# Side-chain requirements of a minibinder against a CRP-like protein

The target is a CRP-like cAMP-binding protein from Sphingomonadales, possibly a single domain of it. The binding site is largely helical and nonpolar, bordered by loops and a few charged residues. All binding outcomes described here are predictions, drawn from computed models of the target–binder complex.

Target sequence: MNLLLQSLRPFDLRLIAPHLQQTRFGAGEVLLSPRMKVAGVIFPETFLVSFRDHQRVEVGLVGREGMLGWPLLLGSDHSPLTGIVTLEGGTALTLSADRLFEACRVSLSLNQALLRFVDNFMAQMACTIGSNAAHPVERRVARWLLMLHDRSAENSLALTHDHLGDALHVRRATITDCLHILEGDGLLRCKRGHILIEDRAGLEQAAGAAYGTVEAQYASAIGPFGKTNRVSAKASTAVRIPE

Starting minibinder, 71 residues: MEESAIDRVKREFIKRVIRRLLALMAALGISEEEIERFERRARAAPNNISELSRLMWAALRVLEKRSRERQ

Co-folded model of the target and the binder:
């Protein structure tokens, strides 16, 4: 359901579970913005939230592995970034600010568990900002698709070339060219409204150092996440001539 | 569980994040003078979680602006 909630110690989950409410959010719905007071925390189950600066460049992506509204943990009731439901809508579990503060007041381990996600998310945003500044579009596309794939149950990702262009702040034509190159290499296949991931390990190689560190940190500090453990070190598929 | 233990965990977390963001500032060519101003503000408010949090977000905004300029 939500992986961060599943990672909680039983005692911590029991402090908040009676107060969680399931809510549905629509595509394009603004969940957080600098103009909105943060009323509580949201744990996505089936959708993704794109975090954007005021110039609409995506700097963070959160789905079922994480939470929104975490500025409350740090003494703030406003988000400096805008969080928007990207792609399709879906369900989340919500917890009011008052209930969050009640639980956190009595449990150090709950504070620590939630802050481990916030640490991971800040590392993700730093990596995205660095990648935006330093990496070619092809690498950024590969990294973004891997992040989406990690947060999806399916290998067929429901998105358009316009979705990628918007998230990366890159012209659609450039995105289409990058996707065609990756498709020609056998890494993915473009369909109407979908991108099918065919060679995950190859896509990780295309993303290079831009992908992997943040994801390994999540797995180490919080719990199982993503699909990287299926990466094969097998580099050769050809029969070698022995000497 | 004491409230000060929770506050200490939060302060240590925020300081670690700030340090990470300032290192990225250096990598992106932000002046050492500007980075030192962030460091001074962090040292001036060692126990003020709200001010440290605002500083963290200010650093993030500086990084995002610099990233756009380099594109």
């Amino acid at each position: 359901m939500n992986l961060l909630l599943q990672s909680l110690r039983p005692f911590d989950l029991r402090l908040i579970a009676p107060h969680l409410q399931q809510t549905r959010f629509g595509a394009g719905e603004v969940l957080l913005s600098p103009r909105m007071k943060v009323a509580g925390v949201i744990f996505p189950e089936t959708f993704l939230v794109s975090f954007r600066d005021h110039q609409r460049v995506e700097v963070g992506l959160v789905g079922r592995e994480g939470m929104l509204g975490w500025p409350l943990l740090l003494g703030s009731d406003h988000s400096p970034l805008t969080g928007i439901v990207t792609l399709e809508g879906g369900t989340a579990l919500t917890l009011s600010a008052d209930r969050l503060f009640e639980a956190c007041r009595v449990s150090l381990s709950l504070n620590q568990a939630l802050l481990r996600f916030v640490d991971n998310f800040m590392a993700q945003m730093a990596c995205t900002i660095g990648s935006n500044a330093a990496h070619p579009v092809e690498r950024r596309v590969a990294r973004w698709l891997l992040m989406l794939h990690d947060r999806s149950a399916e290998n067929s990702l429901a998105l358009t070339h316009d979705h990628l262009g918007d998230a990366l702040h890159v012209r659609r034509a450039t995105i289409t060219d990058c996707l065609h190159i990756l498709e020609g290499d056998g890494l993915l296949r473009c369909k109407r409204g979908h991108i099918l991931i065919e060679d995950r390990a190859g896509l990780e190689q295309a993303a290079g150092a831009a992908y992997g560190t943040v994801e390994a940190q999540y797995a180490s500090a919080i719990g199982p996440f993503g699909k990287t453990n299926r990466v094969s070190a097998k580099a050769s598929t050809a029969v070698r001539i022995p000497e | 569980m004491e409230e000060s233990a929770i506050d200490r965990v939060k302060r240590e977390f925020i300081k670690r994040v700030i340090r990470r963001l300032l290192a990225l500032m250096a990598a992106l060519g932000i002046s050492e003078e500007e980075i030192e101003r962030f460091e001074r503000r962090a040292r001036a408010a060692p126990n003020n979680i709200s001010e440290l949090s605002r500083l963290m977000w200010a650093a993030l905004r500086v990084l995002e602006k610099r990233s756009r300029e380099r594109q």

The binder engages the site with its first and third helices. Helix 1 runs along the target from R105 to A133, forming salt bridges to D119. Helix 3 reaches target W70, M122, I129 and the loop carrying D53. Each candidate is made from and compared with the parent sequence, meaning the best design so far.

## Candidate 1: L28I

L28I, in helix 1, is expected to reduce affinity. Leucine packs against target A133, whereas isoleucine makes no lasting contact, and binder S67 loses its hydrogen bond to the target's I129 backbone. Branching closer to the main chain may leave isoleucine poorly shaped to reach the small alanine.

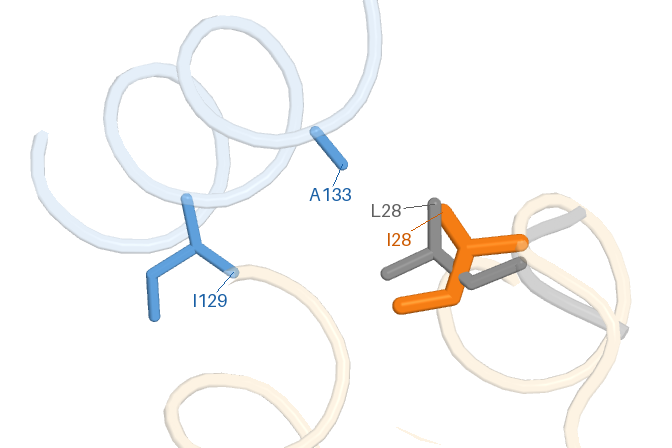
L28I beside target I129 and A133, with the old side chain gray, the new one orange and target residues blue. These views use one predicted model apiece and draw its polar contacts as dashes; a bond that most other predictions lack is treated as absent in the text.

## Candidate 2: R68Y

The helix 3 edit R68Y is predicted to be deleterious. Arginine forms a salt bridge with target D53, while tyrosine rests against target H169. Binder S67 gains packing on target I129, but the new contacts apparently do not repay the lost charge pairing.

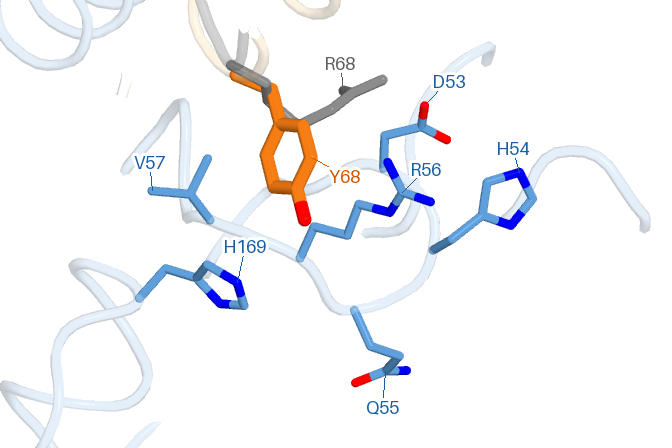
R68Y with target D53, Q55, V57 and H169.

## Candidate 3: L63F and R70L

Together, L63F and R70L are expected to reduce affinity. In helix 3, phenylalanine keeps leucine's contact with target I129 and adds A126, while L70 settles on target A133, which arginine only grazes. The added packing does not explain the decline, and neither edit is tested alone.

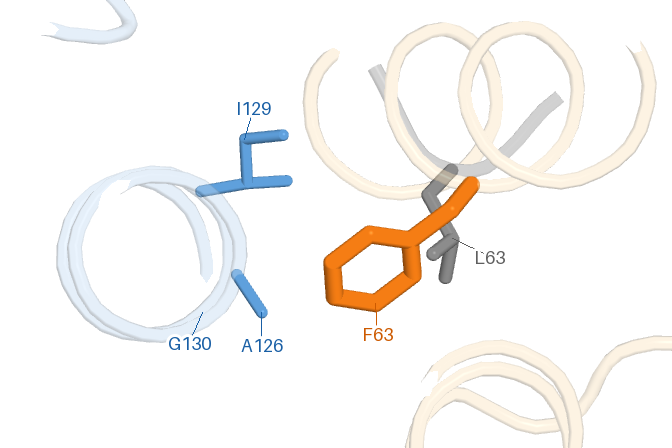
L63F with target A126, I129 and G130.

## Candidate 4: K10L and E64S

Combining K10L with E64S is predicted to be strongly deleterious. In helix 1, lysine's hydrogen bond to the target's L73 backbone gives way to leucine packing on L73, L74 and L115. In helix 3, serine replaces a like-charge approach to target D53 with a hydrogen bond. Both exchanges look reasonable, but binder I6 and I49 lose target R105 and L74, respectively, suggesting a shifted fit.

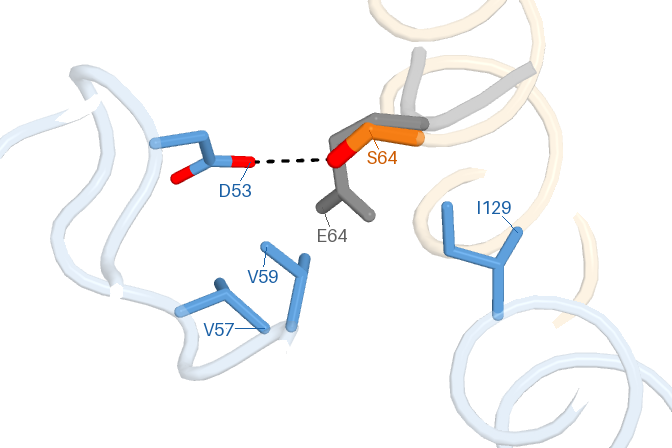
E64S with target D53, V57, V59 and I129.

## Candidate 5: R61L

R61L is expected to enhance affinity. This helix 3 position is peripheral: arginine skims target P80, and leucine only brushes D53 and L81. Neighboring binder L60 gains packing on target M122, so the benefit may be indirect, through better seating of the helix. This candidate becomes the parent sequence.

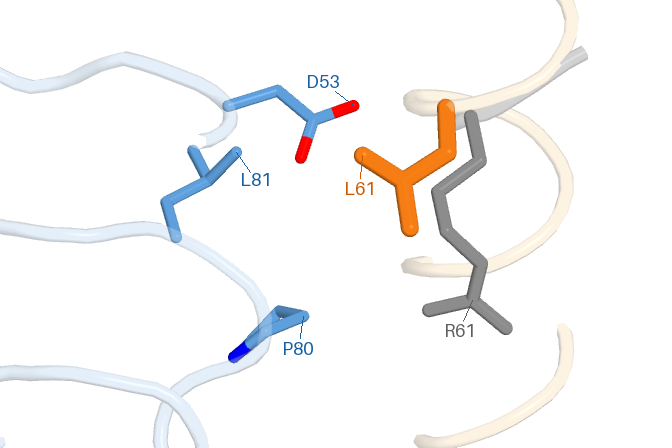
R61L with target D53, P80 and L81.

## Candidate 6: L21V and E64D

With L21V and E64D, affinity is expected to fall. Valine gives up leucine's faint helix 1 contacts with target M122 and A126. Aspartate packs on target I129 but keeps a negative charge near D53. Binder S67 also loses its hydrogen bonds to the target backbone at I129 and A133. Either shortened side chain could be responsible.

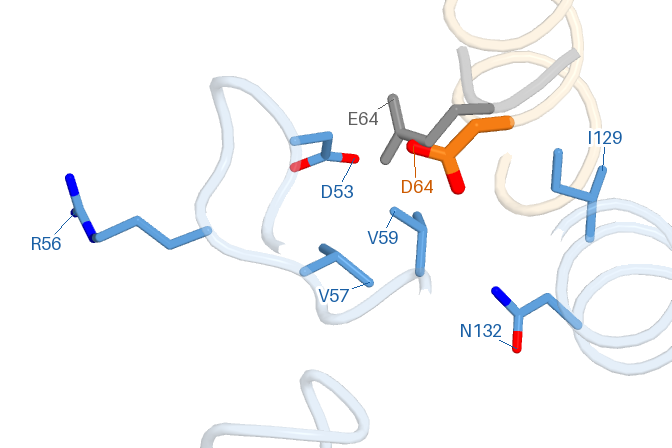
E64D with target D53, V59 and I129.

## Candidate 7: V9Q

V9Q, in helix 1, is predicted to be highly deleterious. Glutamine retains valine's packing on target L108 and Q112 and adds a hydrogen bond to N111. Farther away, however, binder W57 loses target L81 and M125, and binder I49 loses target L74. Accommodating the longer, polar side chain may pull helix 3 out of position.

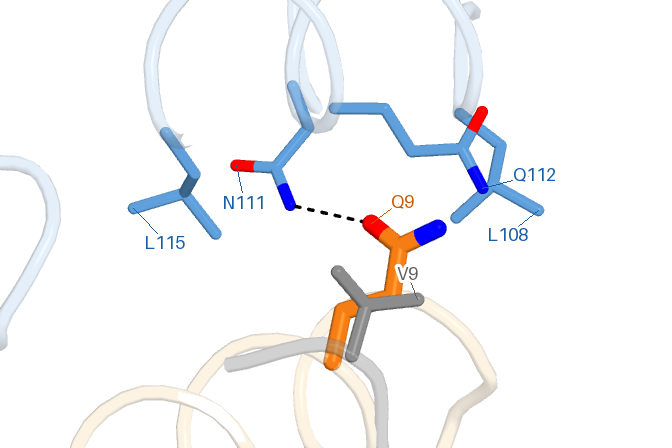
V9Q with target L108, N111, Q112 and L115.

## Candidate 8: K10I

K10I is expected to reduce affinity sharply. Isoleucine cannot donate lysine's hydrogen bond to the target's L73 backbone. The complex cannot be modeled with confidence, however, so the new contacts and the cause remain uncertain.

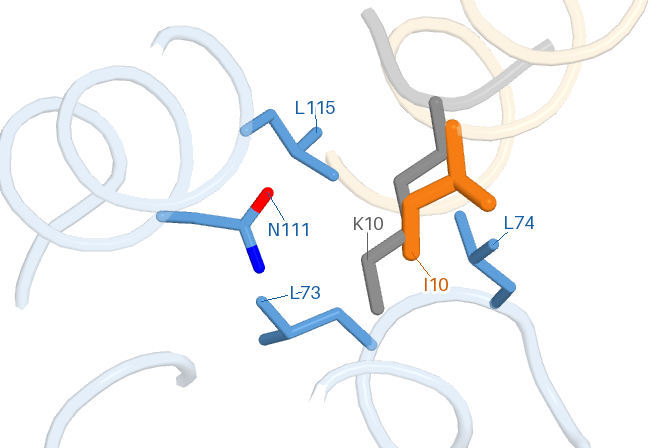
K10I with target L73, L74, N111 and L115.

## Candidate 9: I6L and F13V

The helix 1 pair I6L and F13V is predicted to be deleterious. L6 keeps target L108 and N111 but loses R105. Phenylalanine spans target L74, L115, V118 and D119, whereas valine reaches only D119. Vacating this hydrophobic patch is a plausible cause, although the edits are not separated.

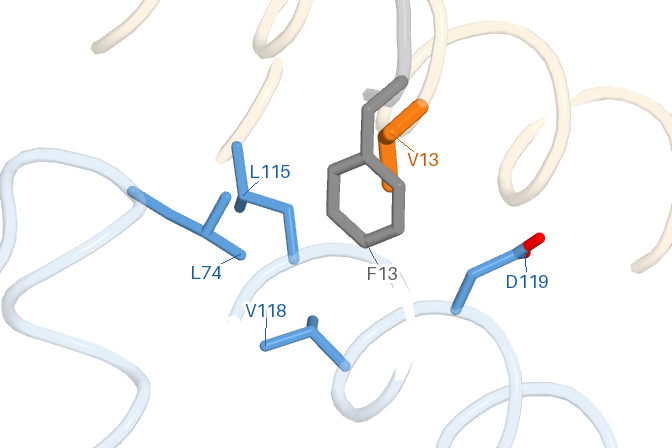
F13V with target L74, L115, V118 and D119.

## Candidate 10: E64K

Reversing the charge with E64K is expected to reduce affinity. Lysine replaces repulsion from target D53 with a salt bridge and packs on V59 and L81, while binder L60 loses target M122. The cost of partly burying a charge near nonpolar residues may outweigh the ion pair.

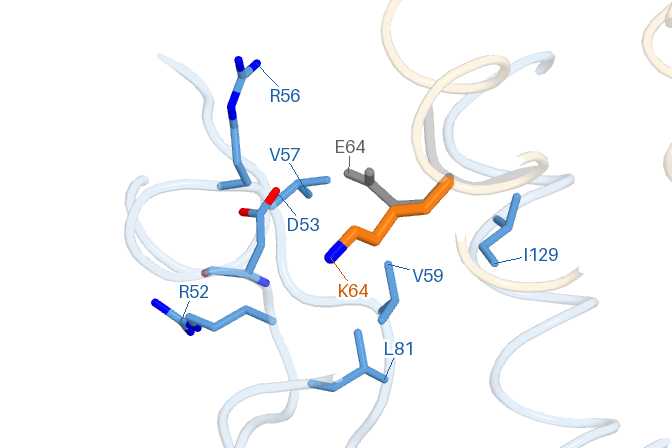
E64K with target D53, V59, L81 and I129.

## Candidate 11: M56F

For M56F, in helix 3, the prediction is a strongly deleterious effect. Methionine packs against target M122, but the variant yields no reliable binding arrangement. A rigid ring may not fit where a flexible chain does.

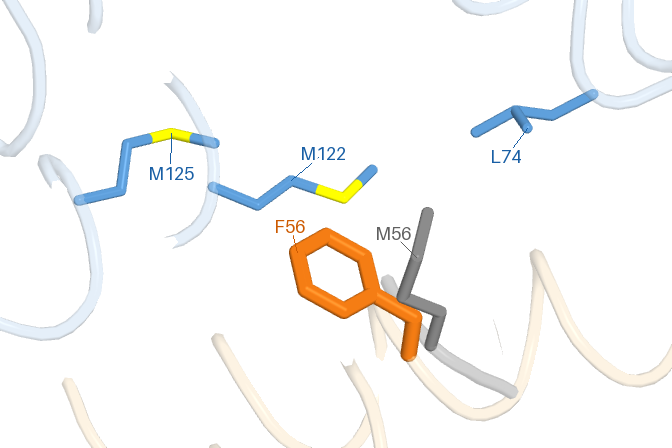
M56F with target L74, M122 and M125.

## Candidate 12: L63R

L63R is expected to reduce affinity greatly. Leucine lies against target I129, and with arginine the binder's placement becomes uncertain. Since the candidate carrying phenylalanine also ranks lower, this position may prefer a nonpolar side chain of moderate size.

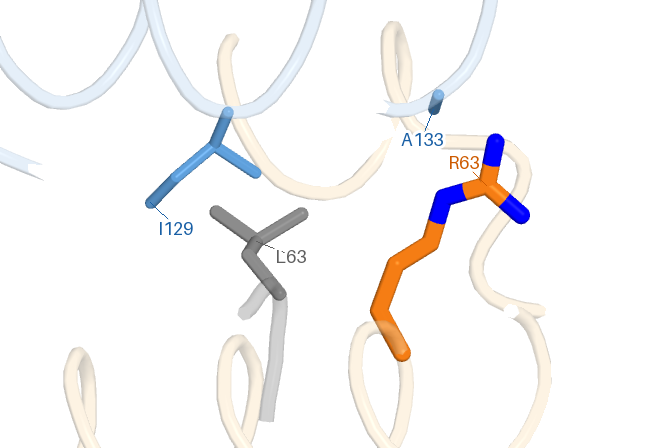
L63R laid onto the parent's pose, with target I129 and A133.

## Candidate 13: S67I

S67I, late in helix 3, is predicted to be severely deleterious. Serine hydrogen-bonds to the target backbone at I129 and A133, whereas isoleucine only packs on these residues and N132. Binder L28 loses target A133, and binder M56 and L60 lose target M122, suggesting that the added bulk props the interface open.

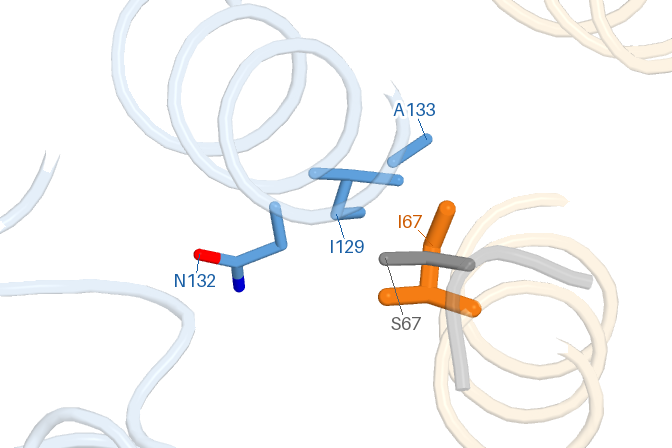
S67I with target I129, N132 and A133.

## Candidate 14: R20W and S53A

R20W with S53A is expected to reduce affinity substantially. In helix 1, tryptophan trades arginine's salt bridge with target D119 for packing on M122, A123 and A126. In helix 3, alanine packs on target L74, which serine scarcely reaches. Binder W57 loses target L81. Either the ring's bulk or the missing hydroxyl could contribute.

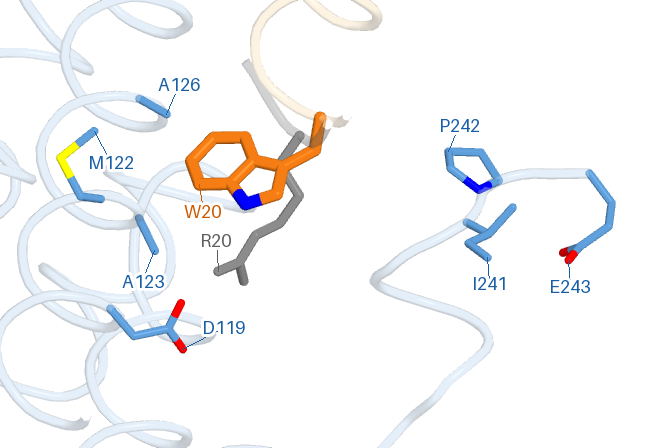
R20W with target D119, M122, A123 and A126.

## Candidate 15: K10M

K10M is predicted to be strongly deleterious. Methionine approximates lysine's shape but lacks the amine that bonds to the target's L73 backbone, and no dependable model of the complex emerges. Every purely nonpolar replacement so far belongs to a much lower-ranked candidate.

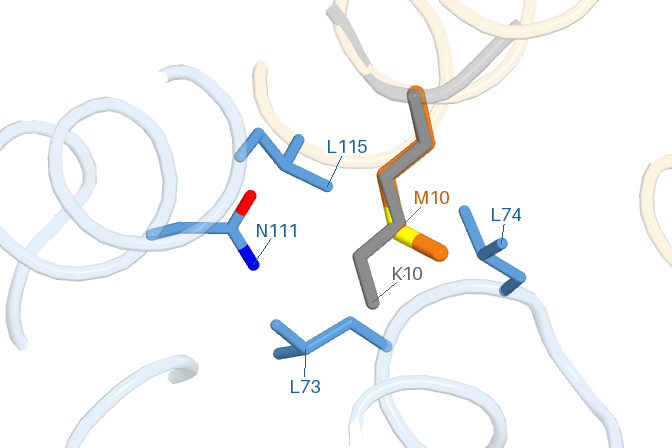
K10M with target L73, L74, N111 and L115.

## Candidate 16: K10T and R20M

K10T together with R20M is expected to enhance affinity. Threonine gives up the hydrogen bond to target L73 and packs on L74. Methionine exchanges the salt bridge to target D119 for packing on M122 and A123. Binder S53 also gains a hydrogen bond to the target's L74 backbone.

Neither of the original polar contacts is therefore indispensable. Small, polar threonine may fit where larger nonpolar residues do not, and methionine may adapt better than tryptophan, but the credit cannot be divided. Both edits join the parent sequence.

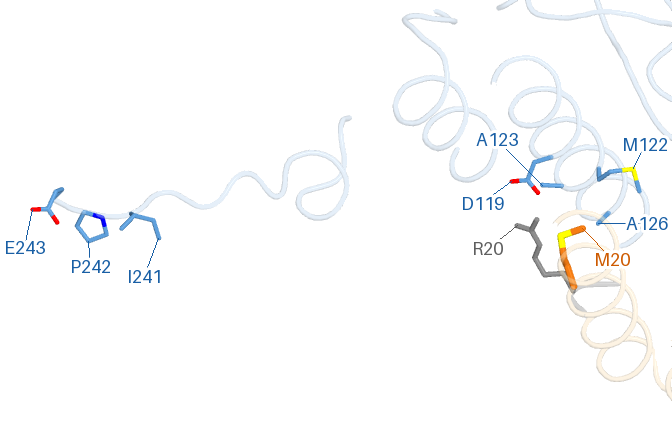
R20M with target D119, M122, A123 and A126.

## Candidate 17: E64I

E64I is predicted to be beneficial. Isoleucine removes the negative charge beside target D53 and packs on D53, V59 and I129. Binder L24, M56 and L61 gain packing on target I129, L74 and P80, respectively, though some contacts elsewhere lapse. Since the serine, aspartate and lysine candidates all rank below their parents, nonpolar filling appears to suit this spot better than polar pairing. The edit is retained.

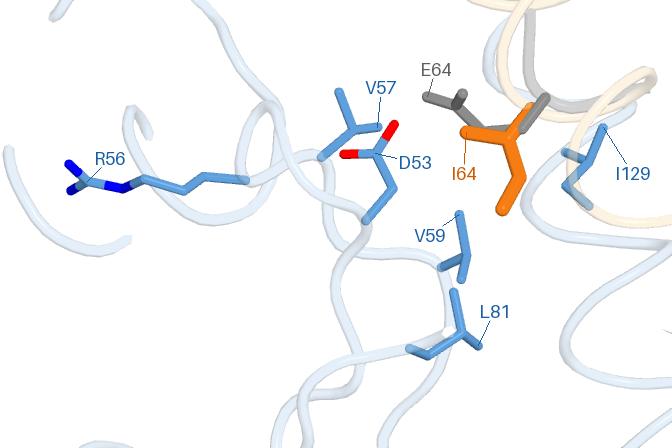
E64I with target D53, V59, L81 and I129.

## The resulting design

Candidate 17 is the best overall, carrying K10T, R20M, R61L and E64I. Its modeled interface is confident, and its predicted binding is far better than that of the starting design.

Final sequence: MEESAIDRVTREFIKRVIRMLLALMAALGISEEEIERFERRARAAPNNISELSRLMWAALLVLIKRSRERQ

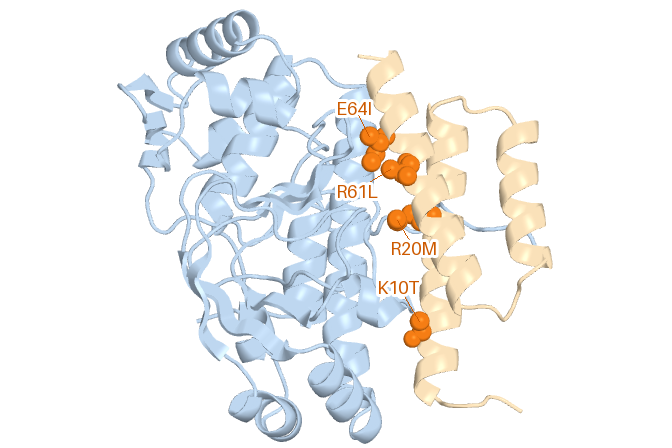
The whole final complex, with the target pale blue, the binder pale orange and side chains that differ from the start as orange spheres.

## What the target wants from a binder

The predictions favor closely fitted nonpolar packing. On binder helix 1, aromatic F13 covers target L74, L115 and V118, while V17, M20, L24 and L28 follow the target from M122 to A133. On binder helix 3, W57 meets target W70 and P80, flexible M56 lies on M122, and L60 and L63 cover M125 and I129. Binder positions 61 and 64 favor leucine and isoleucine over their original charged residues.

Polar groups remain around this core: binder R16 pairs with target D119, S53 bonds to the target's L74 backbone, and R68 bonds to target Q55. The models favor small serine at binder position 67, and threonine at 10 when accompanied by M20.

The predictions argue against purely nonpolar residues at binder position 10, glutamine at 9, isoleucine at 28 or 67, rings at 56 or 68, and charge at 63 or 64. Shrinking F13 is also suspect. A new hydrogen bond or salt bridge is no guarantee of better predicted affinity when packing elsewhere is lost.